# Nanobody substitutions against a Halobellus ArsR regulator

The target was an ArsR family transcriptional regulator from Halobellus, possibly a single domain of it.

Target sequence: MGDSRDESVPFDRSSGIEKPQQLRNDQVYRGLGSTRRRRLLHVLRERQECTVDELAGALAQWDDAGGERSTDEQKRVQIKLVHTDLPLLAEAGIVGYDRESEIVRSEPLHPLLDAVISRSVDPDTAP

The site lay mainly on helices bearing Val43, Glu46, Arg47, Glu54, Ala58, Gln61 and Trp62, beside a strand carrying Glu49 to Thr51. The binder was a 114-residue nanobody, numbered sequentially along its chain.

Starting binder: QVQLVESGGGLVQVGGSLRLSCVVSGSILGLWFIGWYRQAPGKRREMVADISYNGRTKYAGSVKGRFTISRDNAKKTSYLQMNNVKPEDTGVYYCRLLLPRTYWGQGTQVTVSS

The predicted pose of the binder on its target:
Amino acid sequence: MGDSRDESVPFDRSSGIEKPQQLRNDQVYRGLGSTRRRRLLHVLRERQECTVDELAGALAQWDDAGGERSTDEQKRVQIKLVHTDLPLLAEAGIVGYDRESEIVRSEPLHPLLDAVISRSVDPDTAP
Amino acid sequence: QVQLVESGGGLVQVGGSLRLSCVVSGSILGLWFIGWYRQAPGKRREMVADISYNGRTKYAGSVKGRFTISRDNAKKTSYLQMNNVKPEDTGVYYCRLLLPRTYWGQGTQVTVSS
Repeated sequence: MGDSRDESVPFDRSSGIEKPQQLRNDQVYRGLGSTRRRRLLHVLRERQECTVDELAGALAQWDDAGGERSTDEQKRVQIKLVHTDLPLLAEAGIVGYDRESEIVRSEPLHPLLDAVISRSVDPDTAP
Repeated sequence: QVQLVESGGGLVQVGGSLRLSCVVSGSILGLWFIGWYRQAPGKRREMVADISYNGRTKYAGSVKGRFTISRDNAKKTSYLQMNNVKPEDTGVYYCRLLLPRTYWGQGTQVTVSS
């Protein structure tokens, strides 16, 4: 039985050492199985912390395919983030998501997973 | 084609102020994360400040309280207000558009003299 329930939420207690369970956690791989979620994680890891609105905006204009970025597209992305992506990533333990403040935080990630995210979304390596 | 052009660099005395501008041109909507980096002679390029479309900012510890980053989305411009400058602020200042792709400006020289 873990006793971490009573500890204050210090960010540094899990830093530096990859979480030993991440590479064996099916939820982590489900989280990484979507291009949108990998892009989300890339933005978040560069910033460490974003609002949901910031993430939705970044994702909505990612491909620049629209050239016509609109409030409607950002709202559609935000709905997917709030109802699907962020809960899934938070359950996997790879983001912190506070629904009340709408703040999303990067959690420490195993270097191999970090590399997968970077390689799969890097504009310099995308076709 | 996206281009970033910095301006406003120059010579400034220790304790003085200088305002840098970065104008983004080209067919890109939204400047979600735009930032300023600097490179002193013989050193690697380091982050100074960045700002999101919504105005959220981050600063390097060495410039907190002295530098202020801002943006004008209508003009596609970011500003870096440098106050109380120090000799260690000398260097070439680059603006960077981070997402969806990384774009860099050509840089503007800031020289702090005593």

Every structure and binding effect described here was computed, not measured. Each design was compared with the parent sequence, meaning the best binder up to that point.

## K58E

Binder Lys58, in CDR2, hydrogen-bonded to the backbone of target Arg47. The predicted outcome of K58E for target engagement was a loss. The complex could not be modelled reliably. Glutamate cannot donate that hydrogen bond, and its charge may have suited the acidic surroundings poorly.

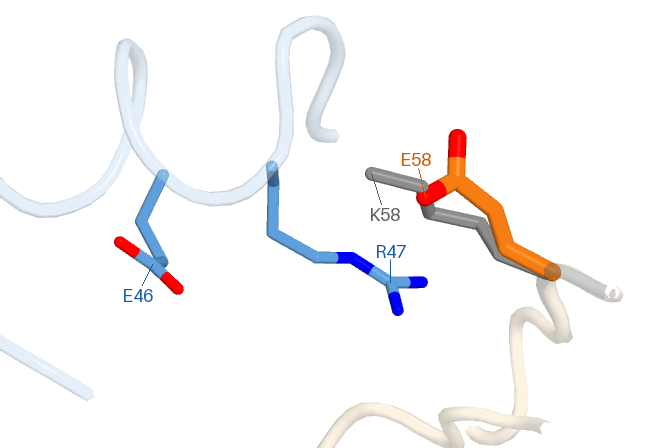
K58E overlaid on the parent's pose near target Glu46 and Arg47, with the old side chain gray, the new one orange and target residues blue. Here and below, any dashes link polar atoms that lie close in one sampled model; the text follows the consensus of the predictions, so the two can differ.

## S52N + R101Y

Binder Ser52 (CDR2) hydrogen-bonded to target Glu54, while Arg101 (CDR3) rested against target Pro123. The prediction for this pair was probable impairment. No dependable binding arrangement emerged, and either substitution could have been responsible.

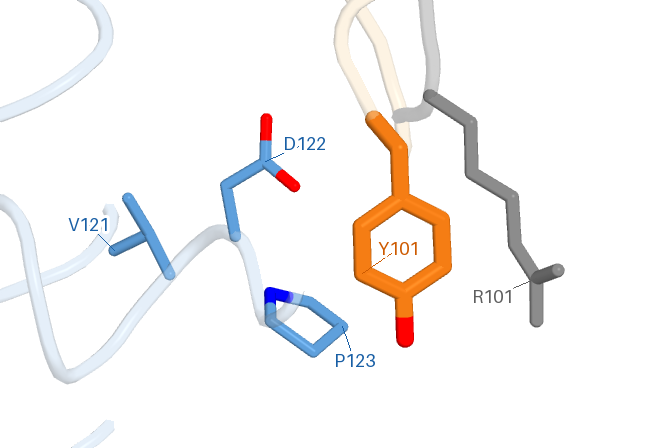
R101Y beside target Val121, Asp122 and Pro123.

## G30T

Binder Gly30, in CDR1, had no consistent contact with the target. Our model estimated that G30T greatly boosted binding, and this design became the parent sequence.

The backbone of Thr30 hydrogen-bonded to target Gln61. Binder Trp32 traded its packing on Gln61 for target Glu54, and binder Phe33 reached target Cys50. Since the new bond used the backbone, threonine probably helped by restraining a flexible loop in a useful shape.

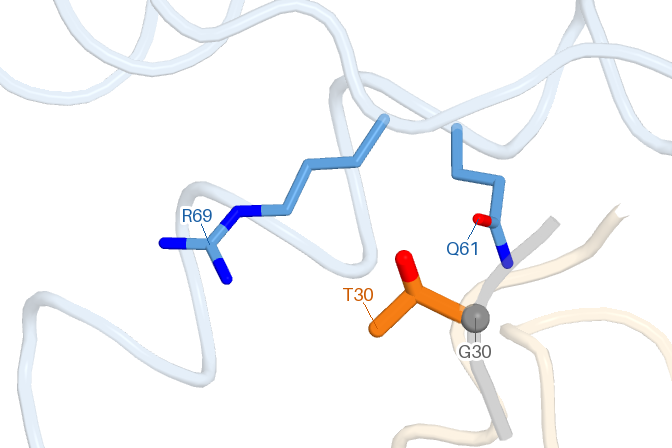
G30T with target Gln61 and Arg69.

## S52W + P100M

Binder Ser52 bonded to target Glu54, and Pro100 in CDR3 lay against target Trp62. These substitutions left the binder a much weaker one in the prediction, with no trustworthy placement. Tryptophan may have crowded Glu54, or losing proline may have loosened CDR3.

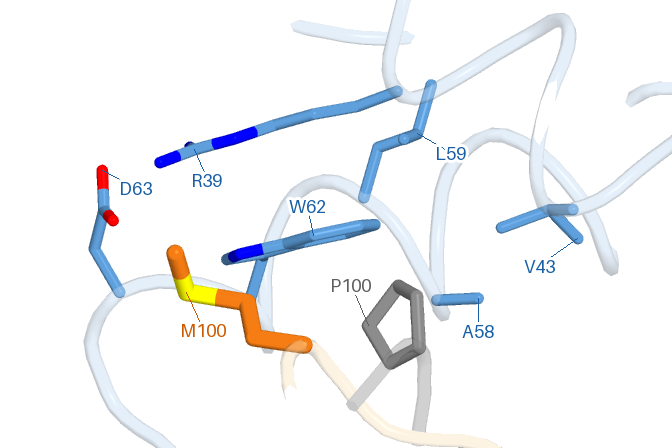
P100M overlaid on the parent's pose among target Arg39, Val43, Ala58, Leu59, Trp62 and Asp63.

## F33V

Binder Phe33, in CDR1, packed against target Val43, Arg47, Cys50 and Glu54. The F33V variant was predicted to engage the target far less strongly than the parent sequence did. Its position on the target was uncertain. Valine is also hydrophobic, but was probably too short to span the surface the ring had covered.

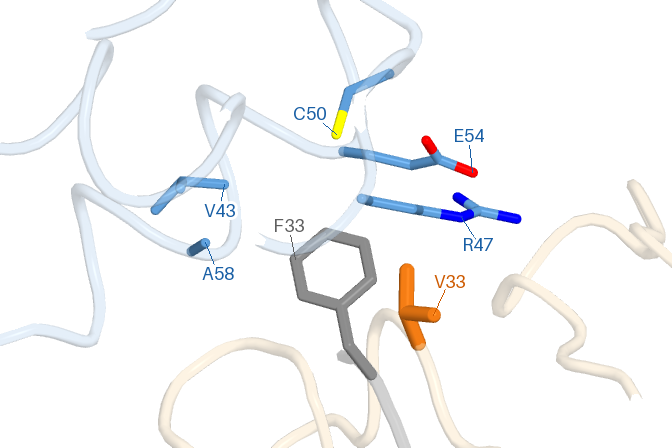
F33V with target Val43, Arg47, Cys50, Glu54 and Ala58.

## K58F + Y103F

Binder Lys58 now only grazed target Arg47 and Gln48, and Tyr103 in CDR3 made no lasting contact. The computed outcome for engagement was a loss.

Neither phenylalanine held the target. Binder Leu29 reached target Gly67 and Trp32 returned to target Gln61, but the three contacts gained with G30T disappeared. The cost therefore seemed indirect, arising through CDR1.

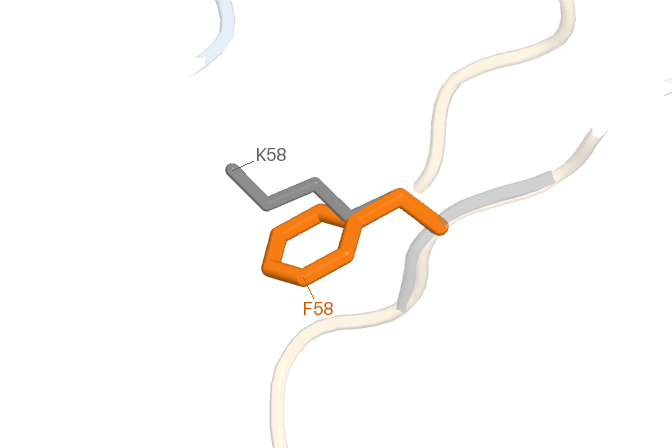
K58F, with the parent overlaid on the new pose and no target residue near enough to draw.

## I51Y + R96K

Binder Ile51 (CDR2) brushed target Arg47, and Arg96 (CDR3) formed a salt bridge with target Glu46. The forecast was probable severe impairment, and the docking was unreliable. Lysine keeps the charge but lacks arginine's reach and paired hydrogen bonds. Equally, the bulky tyrosine could have distorted CDR2.

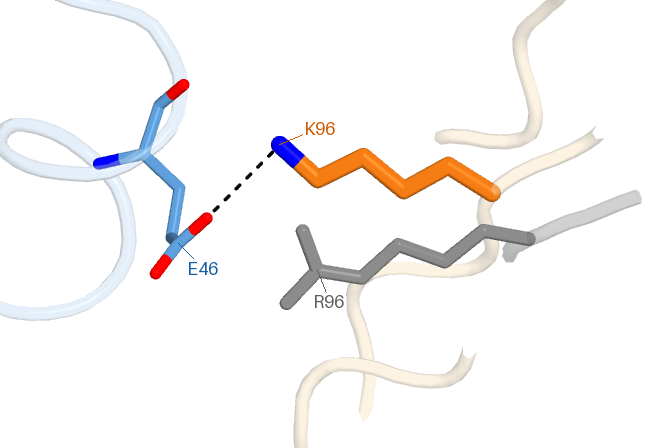
R96K beside target Glu46.

## S52N

Here binder Ser52, the hydrogen-bond partner of target Glu54, was changed alone. Our model estimated that S52N sharply diminished binding. It found no convincing complex. Asparagine can also donate hydrogen bonds, so the position apparently depended on serine's small size and the exact placement of its hydroxyl.

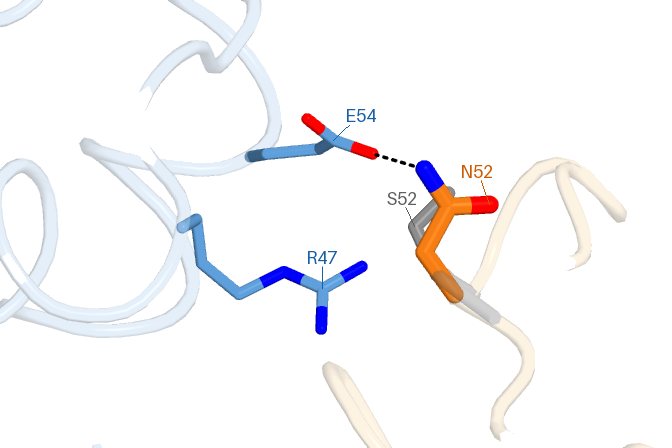
S52N with target Arg47 and Glu54.

## S52D + R101I

Binder Ser52 bonded to target Glu54, and Arg101 in this parent formed a salt bridge with target Asp124. The pair left the binder a far weaker predicted binder, without a well-defined pose. Aspartate, again larger than serine, would put a negative charge next to Glu54, while isoleucine could not keep the salt bridge. Both may have contributed.

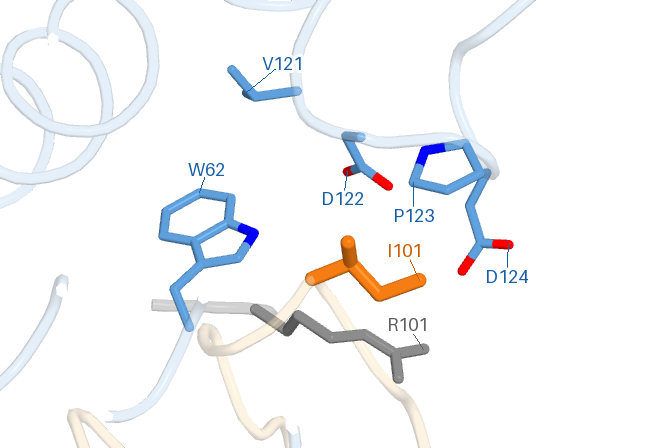
R101I with target Trp62, Val121, Asp122, Pro123 and Asp124.

## S27I + W32Y

In the binder's CDR1, Ser27 skimmed target Gly66. Trp32 packed against target Glu54, Gly57 and Ala58 and hydrogen-bonded to the Gly57 backbone. The variant was expected to engage the target less strongly than the parent sequence did.

The binder shifted, leaving Ile27 without a regular partner and Tyr32 against target Gln61. Binder Leu31 and Tyr53 gained contacts, but Thr30 lost its bond and Phe33 lost target Val43 and Cys50. Tryptophan's broad ring and NH may have been what seated the loop on the helix.

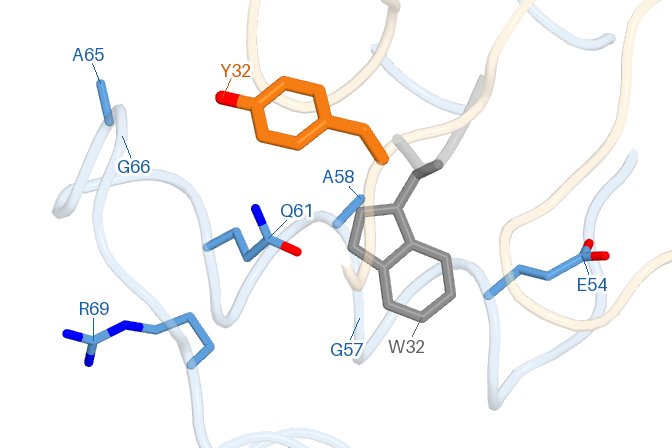
W32Y with target Glu54, Gly57, Ala58, Gln61, Ala65, Gly66 and Arg69.

## N54W

Binder Asn54, in CDR2, hydrogen-bonded to target Glu54 through both its backbone and its side chain. The predicted outcome of N54W was a large loss. No credible complex was obtained. A bulky indole probably could not reproduce the small amide's close fit around the carboxylate.

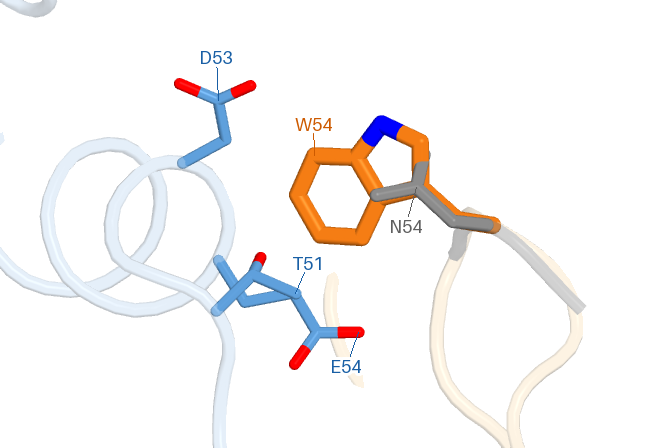
N54W with target Thr51, Asp53 and Glu54.

## Y53F + L99F

Binder Tyr53 (CDR2) lightly touched target Glu54, and Leu99 (CDR3) sat at the edge of target Ala58, Gln61 and Trp62. The modelled effect was probable impairment.

Phe53 made no stable contact, but Phe99 packed against target Val43, Ala58, Leu59 and Trp62. Binder Trp32 also reached target Gln74, and Leu98 reached target Arg47. This extra packing did not explain the decline.

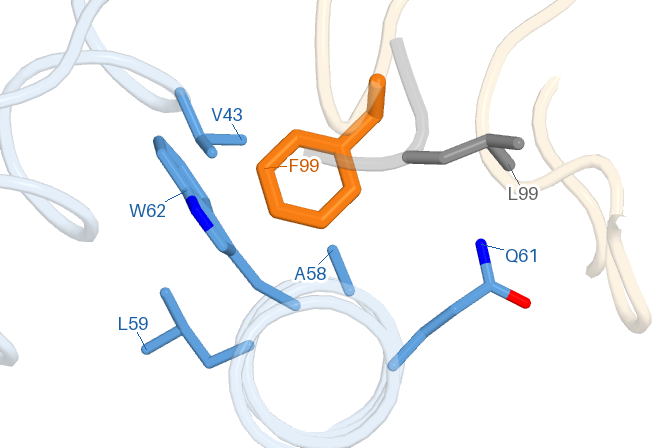
L99F with target Val43, Ala58, Leu59, Gln61 and Trp62.

## T30N + Y53L

Binder Thr30 made its backbone bond to target Gln61, and Tyr53 was marginally in contact with target Glu54. Our model estimated that the pair did not appreciably change binding, so the parent sequence was retained.

Asn30 kept the backbone bond and added a hydrogen bond to target Ser70. Leu53 stayed clear of the target, and binder Trp32 met target Gln74. The result was consistent with position 30 acting mainly through its backbone.

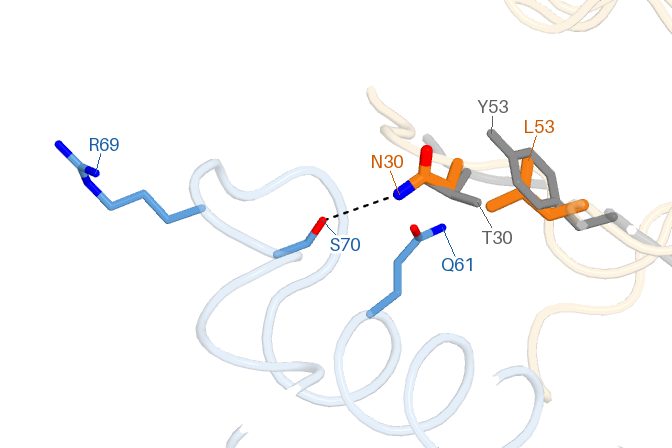
T30N + Y53L with target Gln61, Arg69 and Ser70.

## S52Q + L98I

Binder Ser52 bonded to target Glu54, and Leu98 in CDR3 packed against target Val43 and Glu46. These substitutions left the binder much weaker by prediction, with its placement unresolved. Glutamine fitted the pattern of larger residues faring poorly at 52, although isoleucine's different branching may also have hurt.

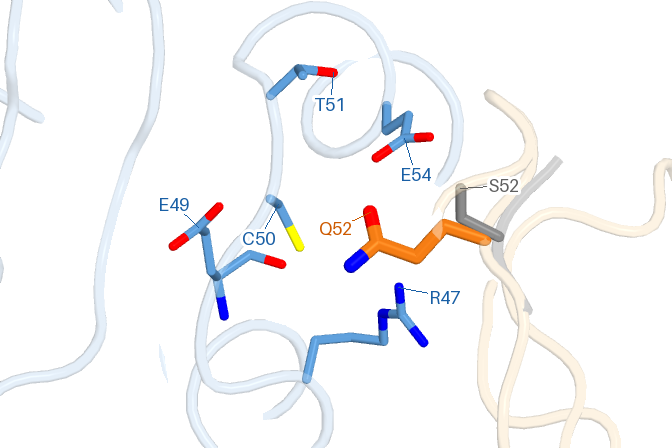
S52Q overlaid on the parent's pose near target Arg47, Glu49, Cys50, Thr51 and Glu54.

## K58I + L99N

Binder Lys58 made only glancing contact with target Arg47 and Gln48, as did Leu99 with target Ala58, Gln61 and Trp62. The variant was predicted to engage the target more strongly than the parent sequence did, and both substitutions were carried forward.

Ile58 packed against target Arg47, while Asn99 just reached Gln61. Binder Trp32 exchanged packing on target Glu54 for a hydrogen bond to Gln61, Phe33 gained target Ala58, and Arg96 bonded to the backbone of target Glu46. Isoleucine may have suited Arg47 by offering a compact, uncharged surface, but its contribution was not isolated.

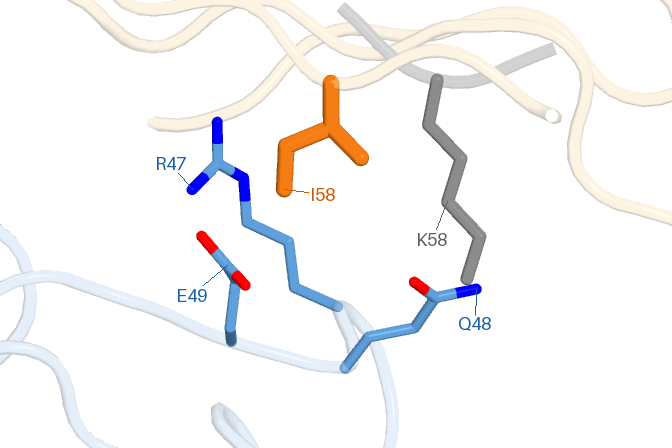
K58I with target Arg47, Gln48 and Glu49.

## Y53L + N99A

Binder Tyr53 had no persistent partner in this parent, and Asn99 grazed target Gln61. The computed outcome for engagement was an improvement, and this design became the parent sequence.

Leu53 remained off the target, but the backbone of Ala99 hydrogen-bonded to Gln61. Binder Leu29, Trp32 and Leu98 gained packing on target Gln61, Glu54 and Arg47, respectively. Trp32 lost its bond to Gln61, and Phe33 lost target Val43 and Ala58. The small alanine may have let CDR3 approach more closely, though Leu53 could have helped indirectly.

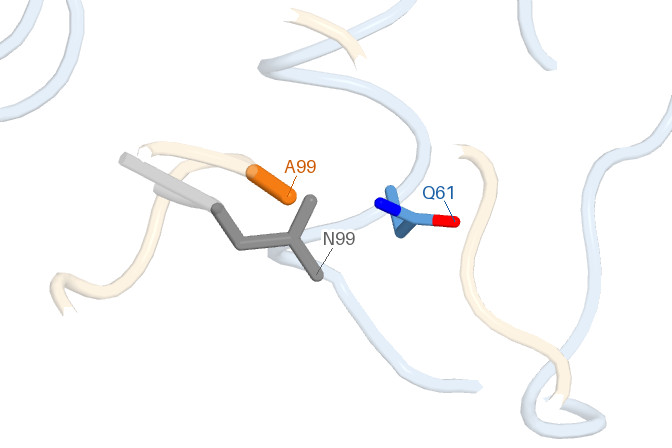
N99A beside target Gln61.

## F33N + D50N

Binder Phe33 packed against target Arg47, Cys50 and Glu54, and Asp50 in CDR2 formed a salt bridge with Arg47. The prediction was probable severe impairment, with no reliable bound structure. Removing both the ring and the negative charge plausibly stripped away two supports around Arg47.

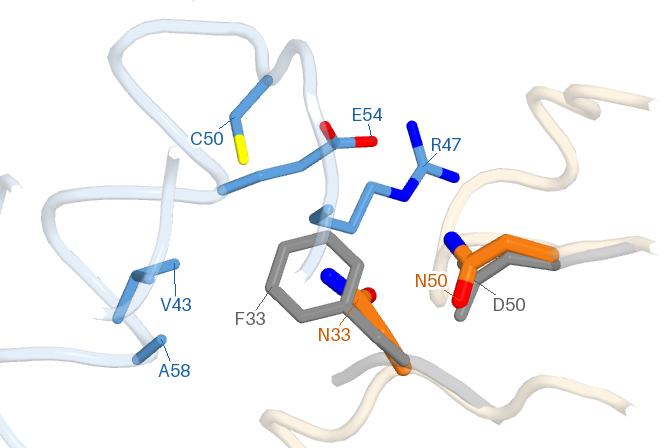
F33N + D50N overlaid on the parent's pose with target Val43, Arg47, Cys50, Glu54 and Ala58.

## The resulting binder

The best design carried G30T + Y53L + K58I + L99A. It was predicted to bind far better than the starting binder, with a confidently modelled interface.

Final sequence: QVQLVESGGGLVQVGGSLRLSCVVSGSILTLWFIGWYRQAPGKRREMVADISLNGRTIYAGSVKGRFTISRDNAKKTSYLQMNNVKPEDTGVYYCRLLAPRTYWGQGTQVTVSS

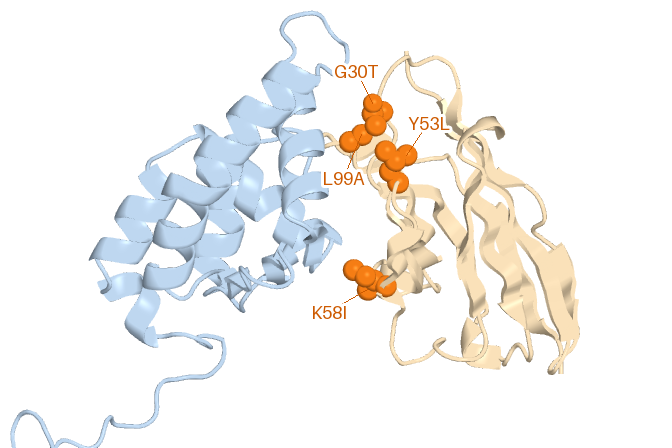
The final complex, with the target pale blue, the binder pale orange and side chains differing from the start as orange spheres.

## What the target wants from a binder

The predictions favored surrounding target Arg47 with an aromatic ring at binder position 33, an aspartate at 50, and aliphatic side chains at 58 and 98. Target Glu46 and Glu49 paired with binder Arg96 and Arg56. Near target Glu54, small polar residues were preferred, namely binder Ser52 and Asn54.

Further along that helix, binder Trp32 covered target Gly57 and Ala58, and Pro100 met target Trp62. Target Gln61 bonded to the binder's backbone at 30 and 99. The favored designs had threonine at 30, where asparagine appeared comparable, and a small residue at 99.

The clearest predicted liabilities, each tested alone, were shrinking binder Phe33, enlarging Ser52, adding bulk at Asn54 and placing glutamate at 58. Phenylalanine at 58 or 99 also fared poorly, though only paired substitutions tested it. Overall, the predictions favored close backbone contacts and well-fitted side chains over added hydrophobic bulk.